The target is the GSKIP domain-containing protein of Sparassis crispa, possibly just one domain of it.

Target sequence: MASDPPDGEFLPFVYSELTNALREQEAFGIKNAAITHFSSFEAVAHVVLLEGRTVVVSLTSRGYTLGVEPERDDPDAAEPFGTTFESIEALLQCVSPMYLAARQAALSSKLGLLS

Starting nanobody (numbered sequentially, like the target): QVQLAESGGGLVQPGGSLRLSCSASGGTSGLRLMGWYRQAPGKQRELVASISLLGPAPTNYADSVKGRFTISRDNVEKRVYLEMNNLKPEDTAVYYCNAVDDNYQYWGQGTQVTVSS

Modelled complex:
């Protein structure tokens, strides 16, 4: 139906925003991502980085936050858990050196600087 | 256009177990996430457990059910299960199946779980 969804209700803005932000990164910046839960105020995803490890990312009106990893038991890892970022790009740049490299390569290709 | 069918609720004594099942039918090819919510009288509906239908199928659980409840999926039939062990009176609620695609979420009609001696 053009005017009404037949049996569904619209998703919260945070779900749609996080979904779109992560989808934009899948071309070159992450291996994959999957949202695991959401509410009216928060959406949470597991993101597999180019490095192969998984981080938990949440989105609220305050921004993107690196969450507590439920399966992590590496005590030597230093992560800025609980830090809020203004964008998914800022978060990924902080935790994924391979993301920085991939983003620079993509920008150079679009500008034609390598050819 | 997505229809959800729940089963497996009932009356059980504290410490008992139940297994809930939910199947999705209709336009299911775009579903990304399925799970269970519950609502007790006078309370807001709360997430119990969810599982991604994508990739390695990450899960999430409410703190109050961790270690007691297990969510699982059958990707071929678009079905999810909730295995509930060591049930407590606080688990008494109507349990709703939930499914999510890119634009909408869908709800089942609910199945009553009552934990009482």
């Amino acid at each position: 139906m053009a005017s009404d969804p037949p049996d569904g209700e619209f998703l919260p803005f945070v779900y749609s925003e996080l979904t779109n932000a992560l989808r934009e990164q899948e071309a070159f910046g992450i291996k994959n991502a999957a949202i695991t839960h959401f509410s009216s105020f928060e959406a949470v995803a597991h993101v597999v980085l180019l490095e192969g490890r998984t981080v938990v990312v949440s989105l609220t009106s305050r921004g993107y936050t690196l969450g507590v990893e439920p399966e992590r038991d590496d005590p030597d890892a230093a992560e800025p858990f609980g830090t809020t970022f203004e964008s998914i790009e800022a978060l990924l740049q902080c935790v994924s050196p391979m993301y920085l490299a991939a983003r620079q390569a993509a920008l150079s290709s679009k500008l034609g600087l390598l050819s | 256009q997505v229809q959800l069918a729940e089963s497996g609720g009932g009356l059980v004594q504290p410490g008992g177990s139940l297994r809930l099942s939910c199947s999705a039918s209709g336009g299911t090819s775009g579903l990304r996430l399925m799970g269970w919510y519950r609502q007790a009288p006078g309370k807001q509906r709360e997430l119990v457990a969810s599982i991604s239908l994508l990739g390695p199928a990450p899960t999430n659980y409410a703190d109050s059910v961790k270690g007691r409840f297990t969510i699982s999926r059958d990707n071929v039939e678009k079905r999810v299960y909730l295995e509930m062990n060591n049930l407590k009176p606080e688990d008494t609620a109507v349990y709703y199946c939930n499914a999510v695609d890119d634009n909408y979420q869908y709800w089942g009609q609910g199945t009553q779980v009552t934990v009482s001696s």

All structures and outcomes here come from computer prediction, not from measurement.

## Round 1

Problem: The template, or best design so far, is the starting nanobody. Its T59 in CDR2 grazes target H46, and D102 in CDR3 forms a salt bridge with target R23. What does T59I/D102S do?

Solution: The variant is predicted to bind worse and cannot be placed reliably on the target. Serine lacks the charge for a salt bridge, but either replacement could be responsible.

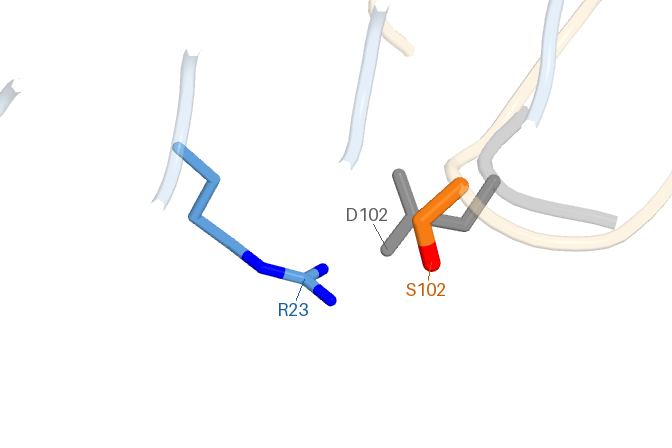
D102S near target R23, with the old side chain gray, the new one orange and target residues blue. Dashes in these pictures mark polar contacts in a single prediction; the text goes by what most predictions agree on, which may be fewer bonds.

## Round 2

Problem: Binder R32 in CDR1 sits near the like-charged target R23. In CDR3, D101 brushes target L11 and Y15, Y104 lies against G8, E9 and F10, and Y106 against D7 and G8. How does R32D/D101F/Y104F/Y106F fare?

Solution: Predicted binding is worse. F104 and F106 keep the tyrosines' contacts, D32 only skims target Y15, and F101 finds no steady partner. Binder D102 loses its salt bridge and W107 its hydrogen bond to target E9, which may outweigh any relief of repulsion.

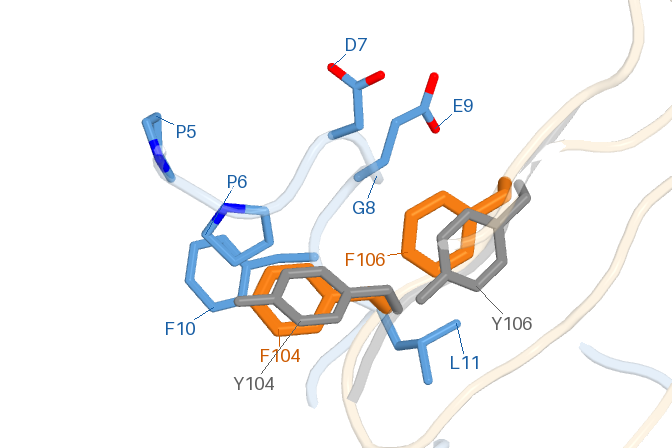
Y104F and Y106F beside target D7 through L11.

## Round 3

Problem: Binder S50 in CDR2 hydrogen-bonds to the backbone of target T36, while Y106 rests on target D7 and G8. What follows from S50H/Y106H?

Solution: This design is predicted to bind far worse, with no dependable docking. Histidine may be too bulky to take over serine's close bond to the target strand, though Y106H could also contribute.

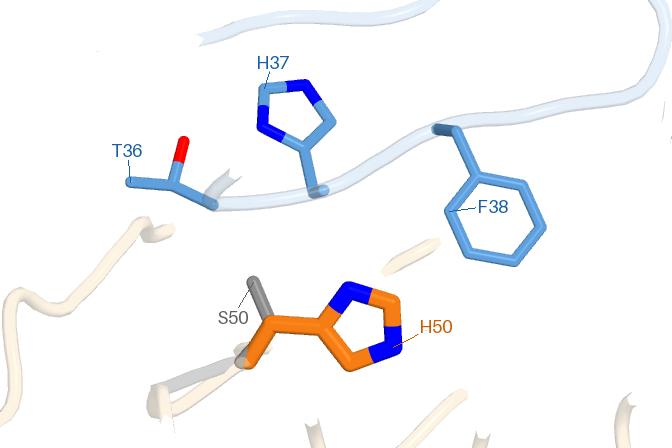
S50H beside target T36, H37 and F38.

## Round 4

Problem: L33R/S50G/P58N/Y104W alters four contacts. L33 in CDR1 meets target T36 and F38, S50 bonds to T36, P58 in CDR2 touches A34, T36 and H46, and Y104 covers G8 through F10. What is the effect?

Solution: Modelled binding is far worse, and the complex is uncertain. Putting a charge against target F38 and removing the S50 hydroxyl are both plausible costs.

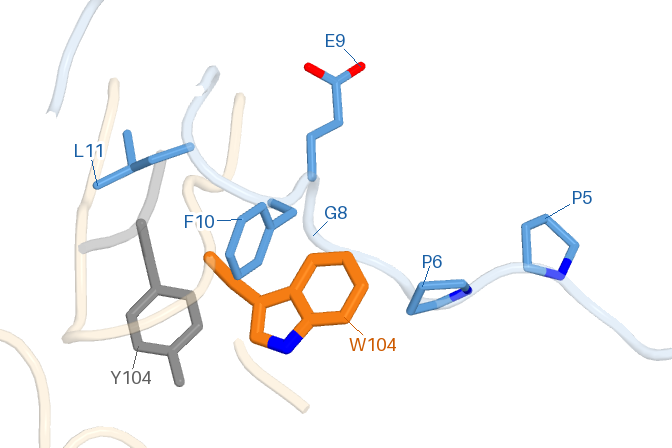
Y104W near target G8, E9 and F10.

## Round 5

Problem: Binder L33 nestles against target T36 and F38, and Y104 against G8 through F10. How does L33I/Y104E compare with the template?

Solution: It is expected to bind far worse and yields no trustworthy pose. Glutamate gives up an aromatic surface and brings negative charge near target E9. Isoleucine's different branching may also fit poorly.

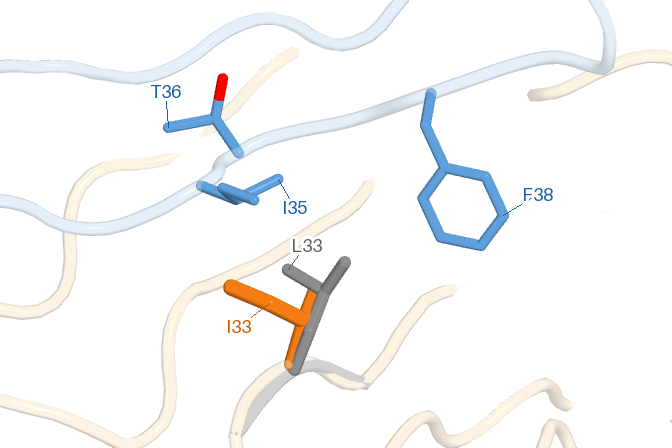
L33I, laid onto the template's pose, near target I35, T36 and F38.

## Round 6

Problem: Binder S50 and P58 both contact target T36, with P58 also reaching A34 and H46. What happens with S50A/P58S?

Solution: Binding is predicted to be far worse, without a reliable placement. Alanine cannot make the side-chain hydrogen bond, and serine offers less nonpolar surface than proline. Either could loosen CDR2's hold.

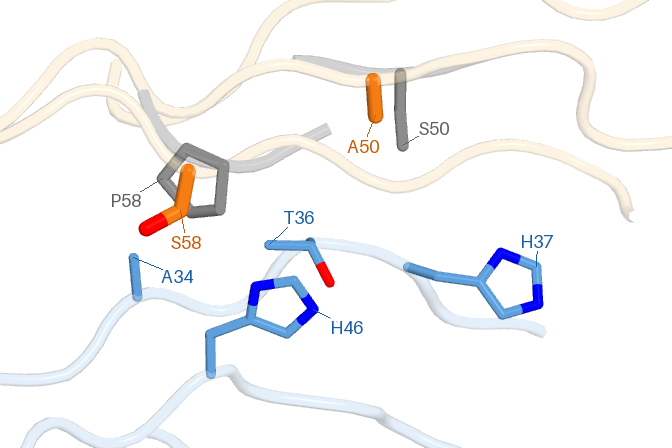
S50A and P58S near target A34, T36, H37 and H46.

## Round 7

Problem: Binder R32 lies near target R23, and S52 in CDR2 grazes A34 and I35. V100 in CDR3 fits against L11, Y15 and F38, while Y106 meets D7 and G8. What comes of R32G/S52V/V100I/Y106T?

Solution: The prediction is far worse binding, with the docking unresolved. Isoleucine may crowd the hydrophobic patch, and threonine removes an aromatic ring, but no single cause is isolated.

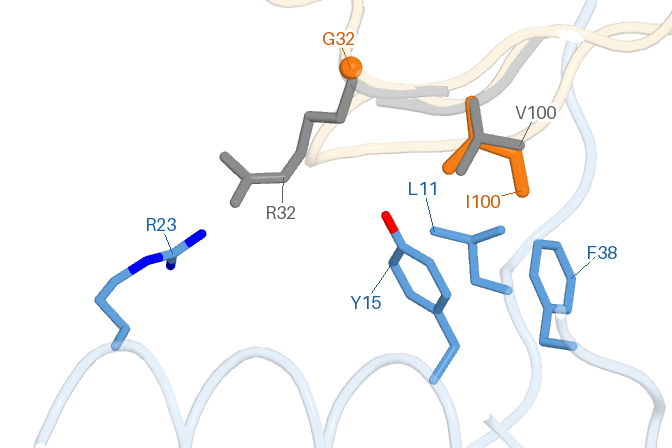
V100I and R32G, laid onto the template's pose, near target L11, Y15, R23 and F38.

## Round 8

Problem: Binder Q105 in CDR3 hydrogen-bonds to target E9 through both backbone and side chain, and lies against E9, L11 and F38. R32 still neighbors target R23. How does R32Q/Q105M perform?

Solution: The pair is predicted to bind worse. No credible pose emerges, so contacts cannot explain the result.

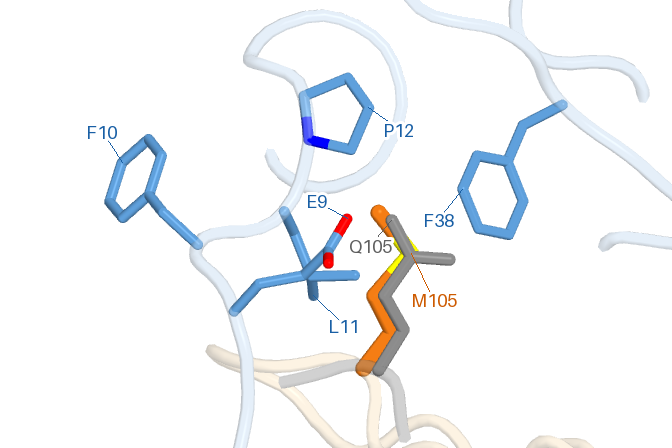
Q105M near target E9, L11 and F38.

## Round 9

Problem: Binder P58 touches target A34, T36 and H46, and N103 in CDR3 shares a backbone hydrogen bond with target L11. What does P58W/N103R change?

Solution: This variant is predicted to bind better and becomes the template. W58 spreads over target A33, A34, H46 and V48, whereas R103 only brushes E9 through L11. The broad indole ring covering more strand surface is the likelier source of the gain.

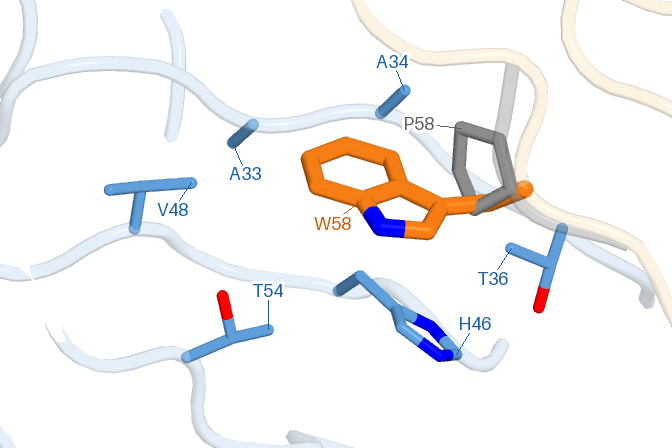
P58W against target A33, A34, H46 and V48.

## Round 10

Problem: Binder R32 is near target R23, S52 skims A34 and I35, W58 covers A33, A34, H46 and V48, and V100 meets L11, Y15 and F38. What is the result of R32K/S52H/W58Y/V100P?

Solution: Computed binding is far worse, and no pose is convincing. Tyrosine may cover less than tryptophan, while proline could distort the CDR3 backbone.

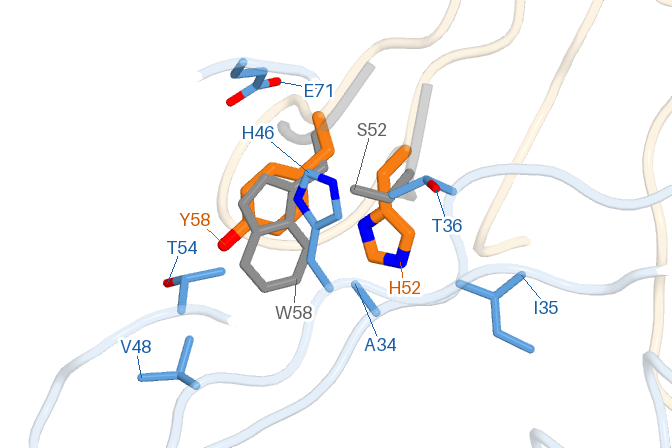
W58Y and S52H near target A34, I35, H46 and V48.

## Round 11

Problem: Binder P56 in CDR2 lightly contacts target N32, and W58 lies across A33, A34, H46 and V48. Where does P56K/W58P leave the design?

Solution: It is predicted to bind worse. K56 has no lasting contact, and P58 rests only on target A34 and T36. Since R103 is still present, this supports crediting tryptophan in round 9, although P56K clouds the comparison.

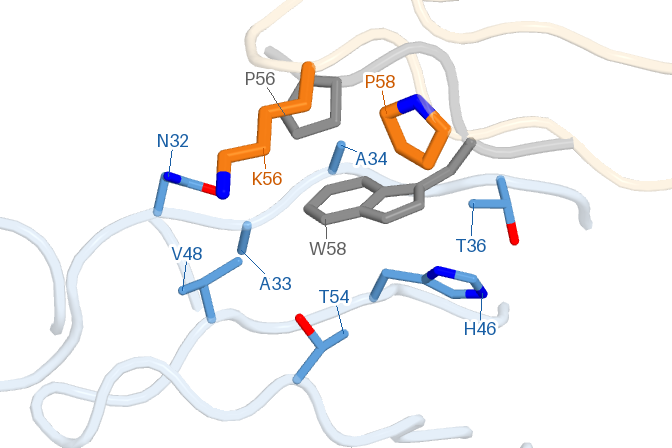
W58P and P56K near target N32, A34, T36 and H46.

## Round 12

Problem: Binder W58 covers the patch around target A34 and V48, and D102 pairs with target R23. How does W58S/D102A fare?

Solution: Far worse binding is predicted. S58 makes only glancing contact with target A34, T36 and H46, and A102 with L11. The salt bridge is gone, but the uncovered strand surface may well matter more.

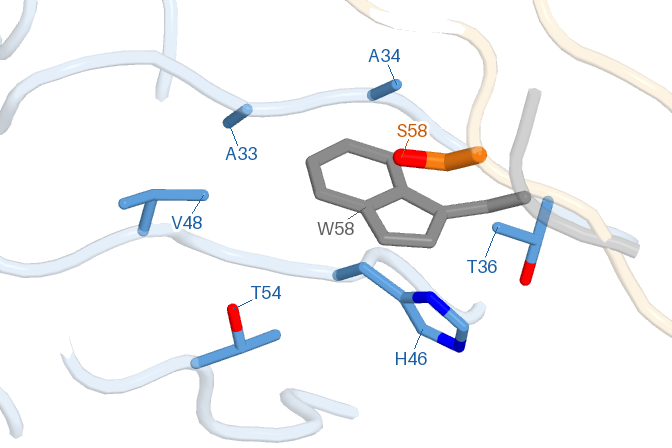
W58S near target A34, T36, H46 and V48.

## Round 13

Problem: Binder R32 remains close to target R23, and V100 sits against L11, Y15 and F38. What does R32Q/V100A do?

Solution: The design is predicted to bind better and is the new template. Q32 hydrogen-bonds to target Y15, A100 keeps L11 and Y15, and binder L33 gains contact with target I35. Less repulsion and a smaller side chain may let the loops settle closer. R32Q was also in round 8, so its value may depend on context.

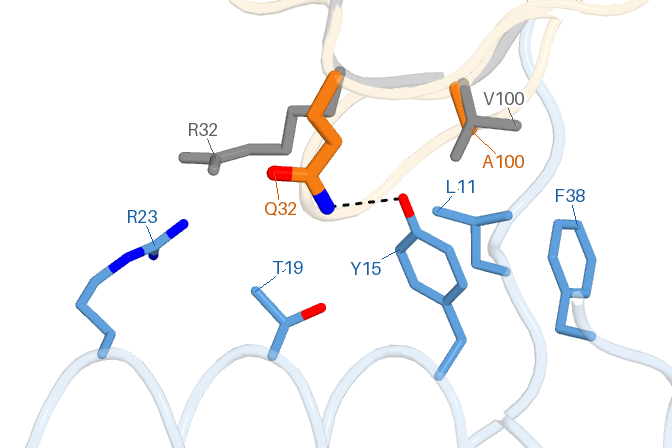
V100A and R32Q near target L11, Y15, R23 and F38.

## Round 14

Problem: Binder P56 grazes target N32. Q105 now bonds to the backbone of target E9 and leans on L11 and F38. What follows from P56R/Q105M?

Solution: The variant is expected to bind far worse. R56 just reaches target T54, M105 keeps glutamine's contacts and adds packing against E9, and binder A100 loses target L11. As in round 11, removing P56 may unsettle CDR2, though the contacts do little to explain so large a drop.

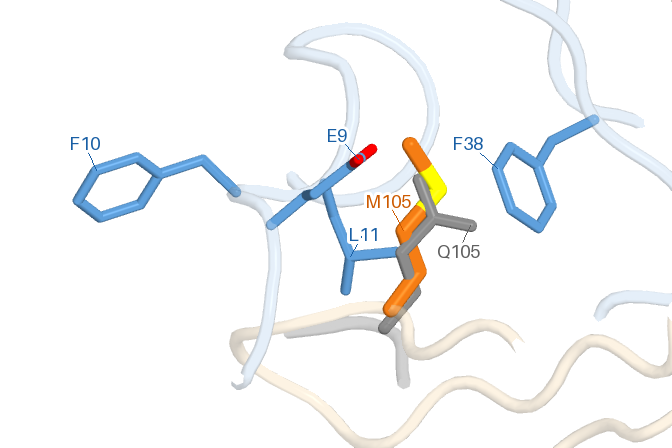
Q105M beside target E9, F10, L11 and F38.

## Round 15

Problem: Binder D101 now makes a backbone hydrogen bond to target Y15, while Q105 contacts E9, L11 and F38. What is the effect of D101T/Q105L?

Solution: Predicted binding is worse. T101 preserves the bond and L105 meets the same three residues, but binder Y104 loses target G8 and E9. The branched side chains may nudge CDR3 out of position.

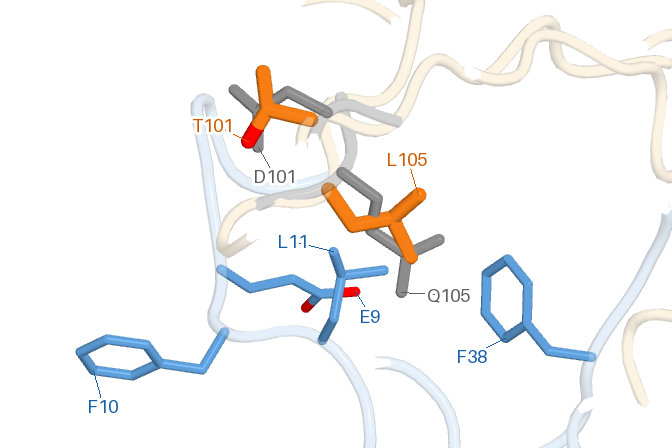
Q105L and D101T near target E9, L11 and F38.

## Round 16

Problem: Binder S52 skims target A34 and I35, D101 bonds to Y15, D102 pairs with R23, and Q105 meets E9, L11 and F38. How does S52V/D101G/D102I/Q105M compare?

Solution: It is predicted to bind better, and all four replacements are kept. V52 settles against target A34 and T36, G101 retains the Y15 bond, and I102 brushes L11 and Y15 without a salt bridge. M105 keeps its backbone bond and lies against E9, L11 and F38. Binder A100 gains target F38, while W58 loses a contact with T36. Added nonpolar packing probably helps, but S52V and Q105M also appeared in poorer variants, so the credit belongs to the combination.

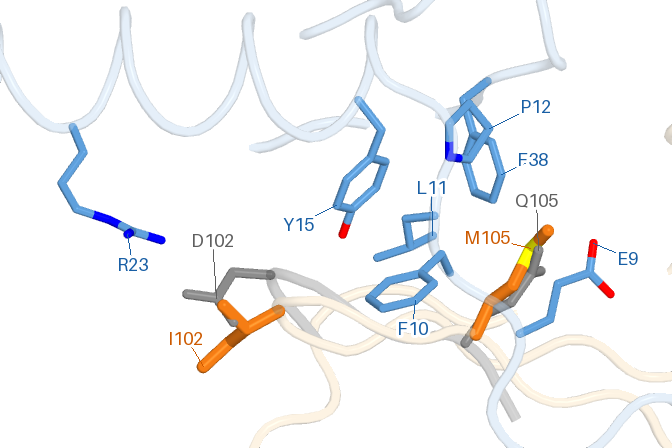
Q105M and D102I near target E9, L11, Y15, R23 and F38.

## What the predictions favor

The best design comes from round 16 and is predicted to bind far better than the start, with a confidently modelled interface. It carries R32Q/S52V/P58W/V100A/D101G/D102I/N103R/Q105M.

Final sequence: QVQLAESGGGLVQPGGSLRLSCSASGGTSGLQLMGWYRQAPGKQRELVASIVLLGPAWTNYADSVKGRFTISRDNVEKRVYLEMNNLKPEDTAVYYCNAAGIRYMYWGQGTQVTVSS

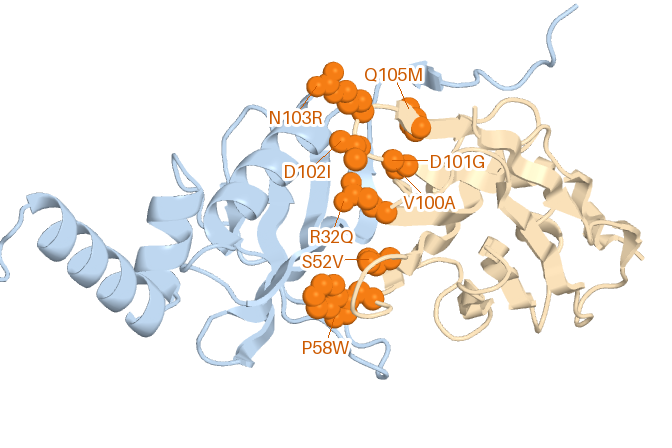
The final complex, with the target pale blue, the binder pale orange and changed side chains as orange spheres.

Along target A33 through F38, the predictions favor nonpolar cover from binder L33, L47, V52 and especially W58, which also reaches H46 and V48. Hydrogen bonds from binder Y37, S50 and N60 anchor this strand at target F38, T36 and H37.

Along target D7 through L11, they favor backbone pairing through binder positions 103 and 105, with Y104 and Y106 lying alongside. The target's L11, Y15 and F38 patch suits a small residue at binder 100 and, in the final setting, methionine at 105. Neutral Q32 and the backbone of G101 bond to target Y15, and the salt bridge to R23 is dispensable.

The predictions argue against shrinking binder W58, enlarging position 100, putting a positive charge at 56, or replacing L33, S50, Y104 or Y106. Each of these changes came with others, so these cautions remain inferences.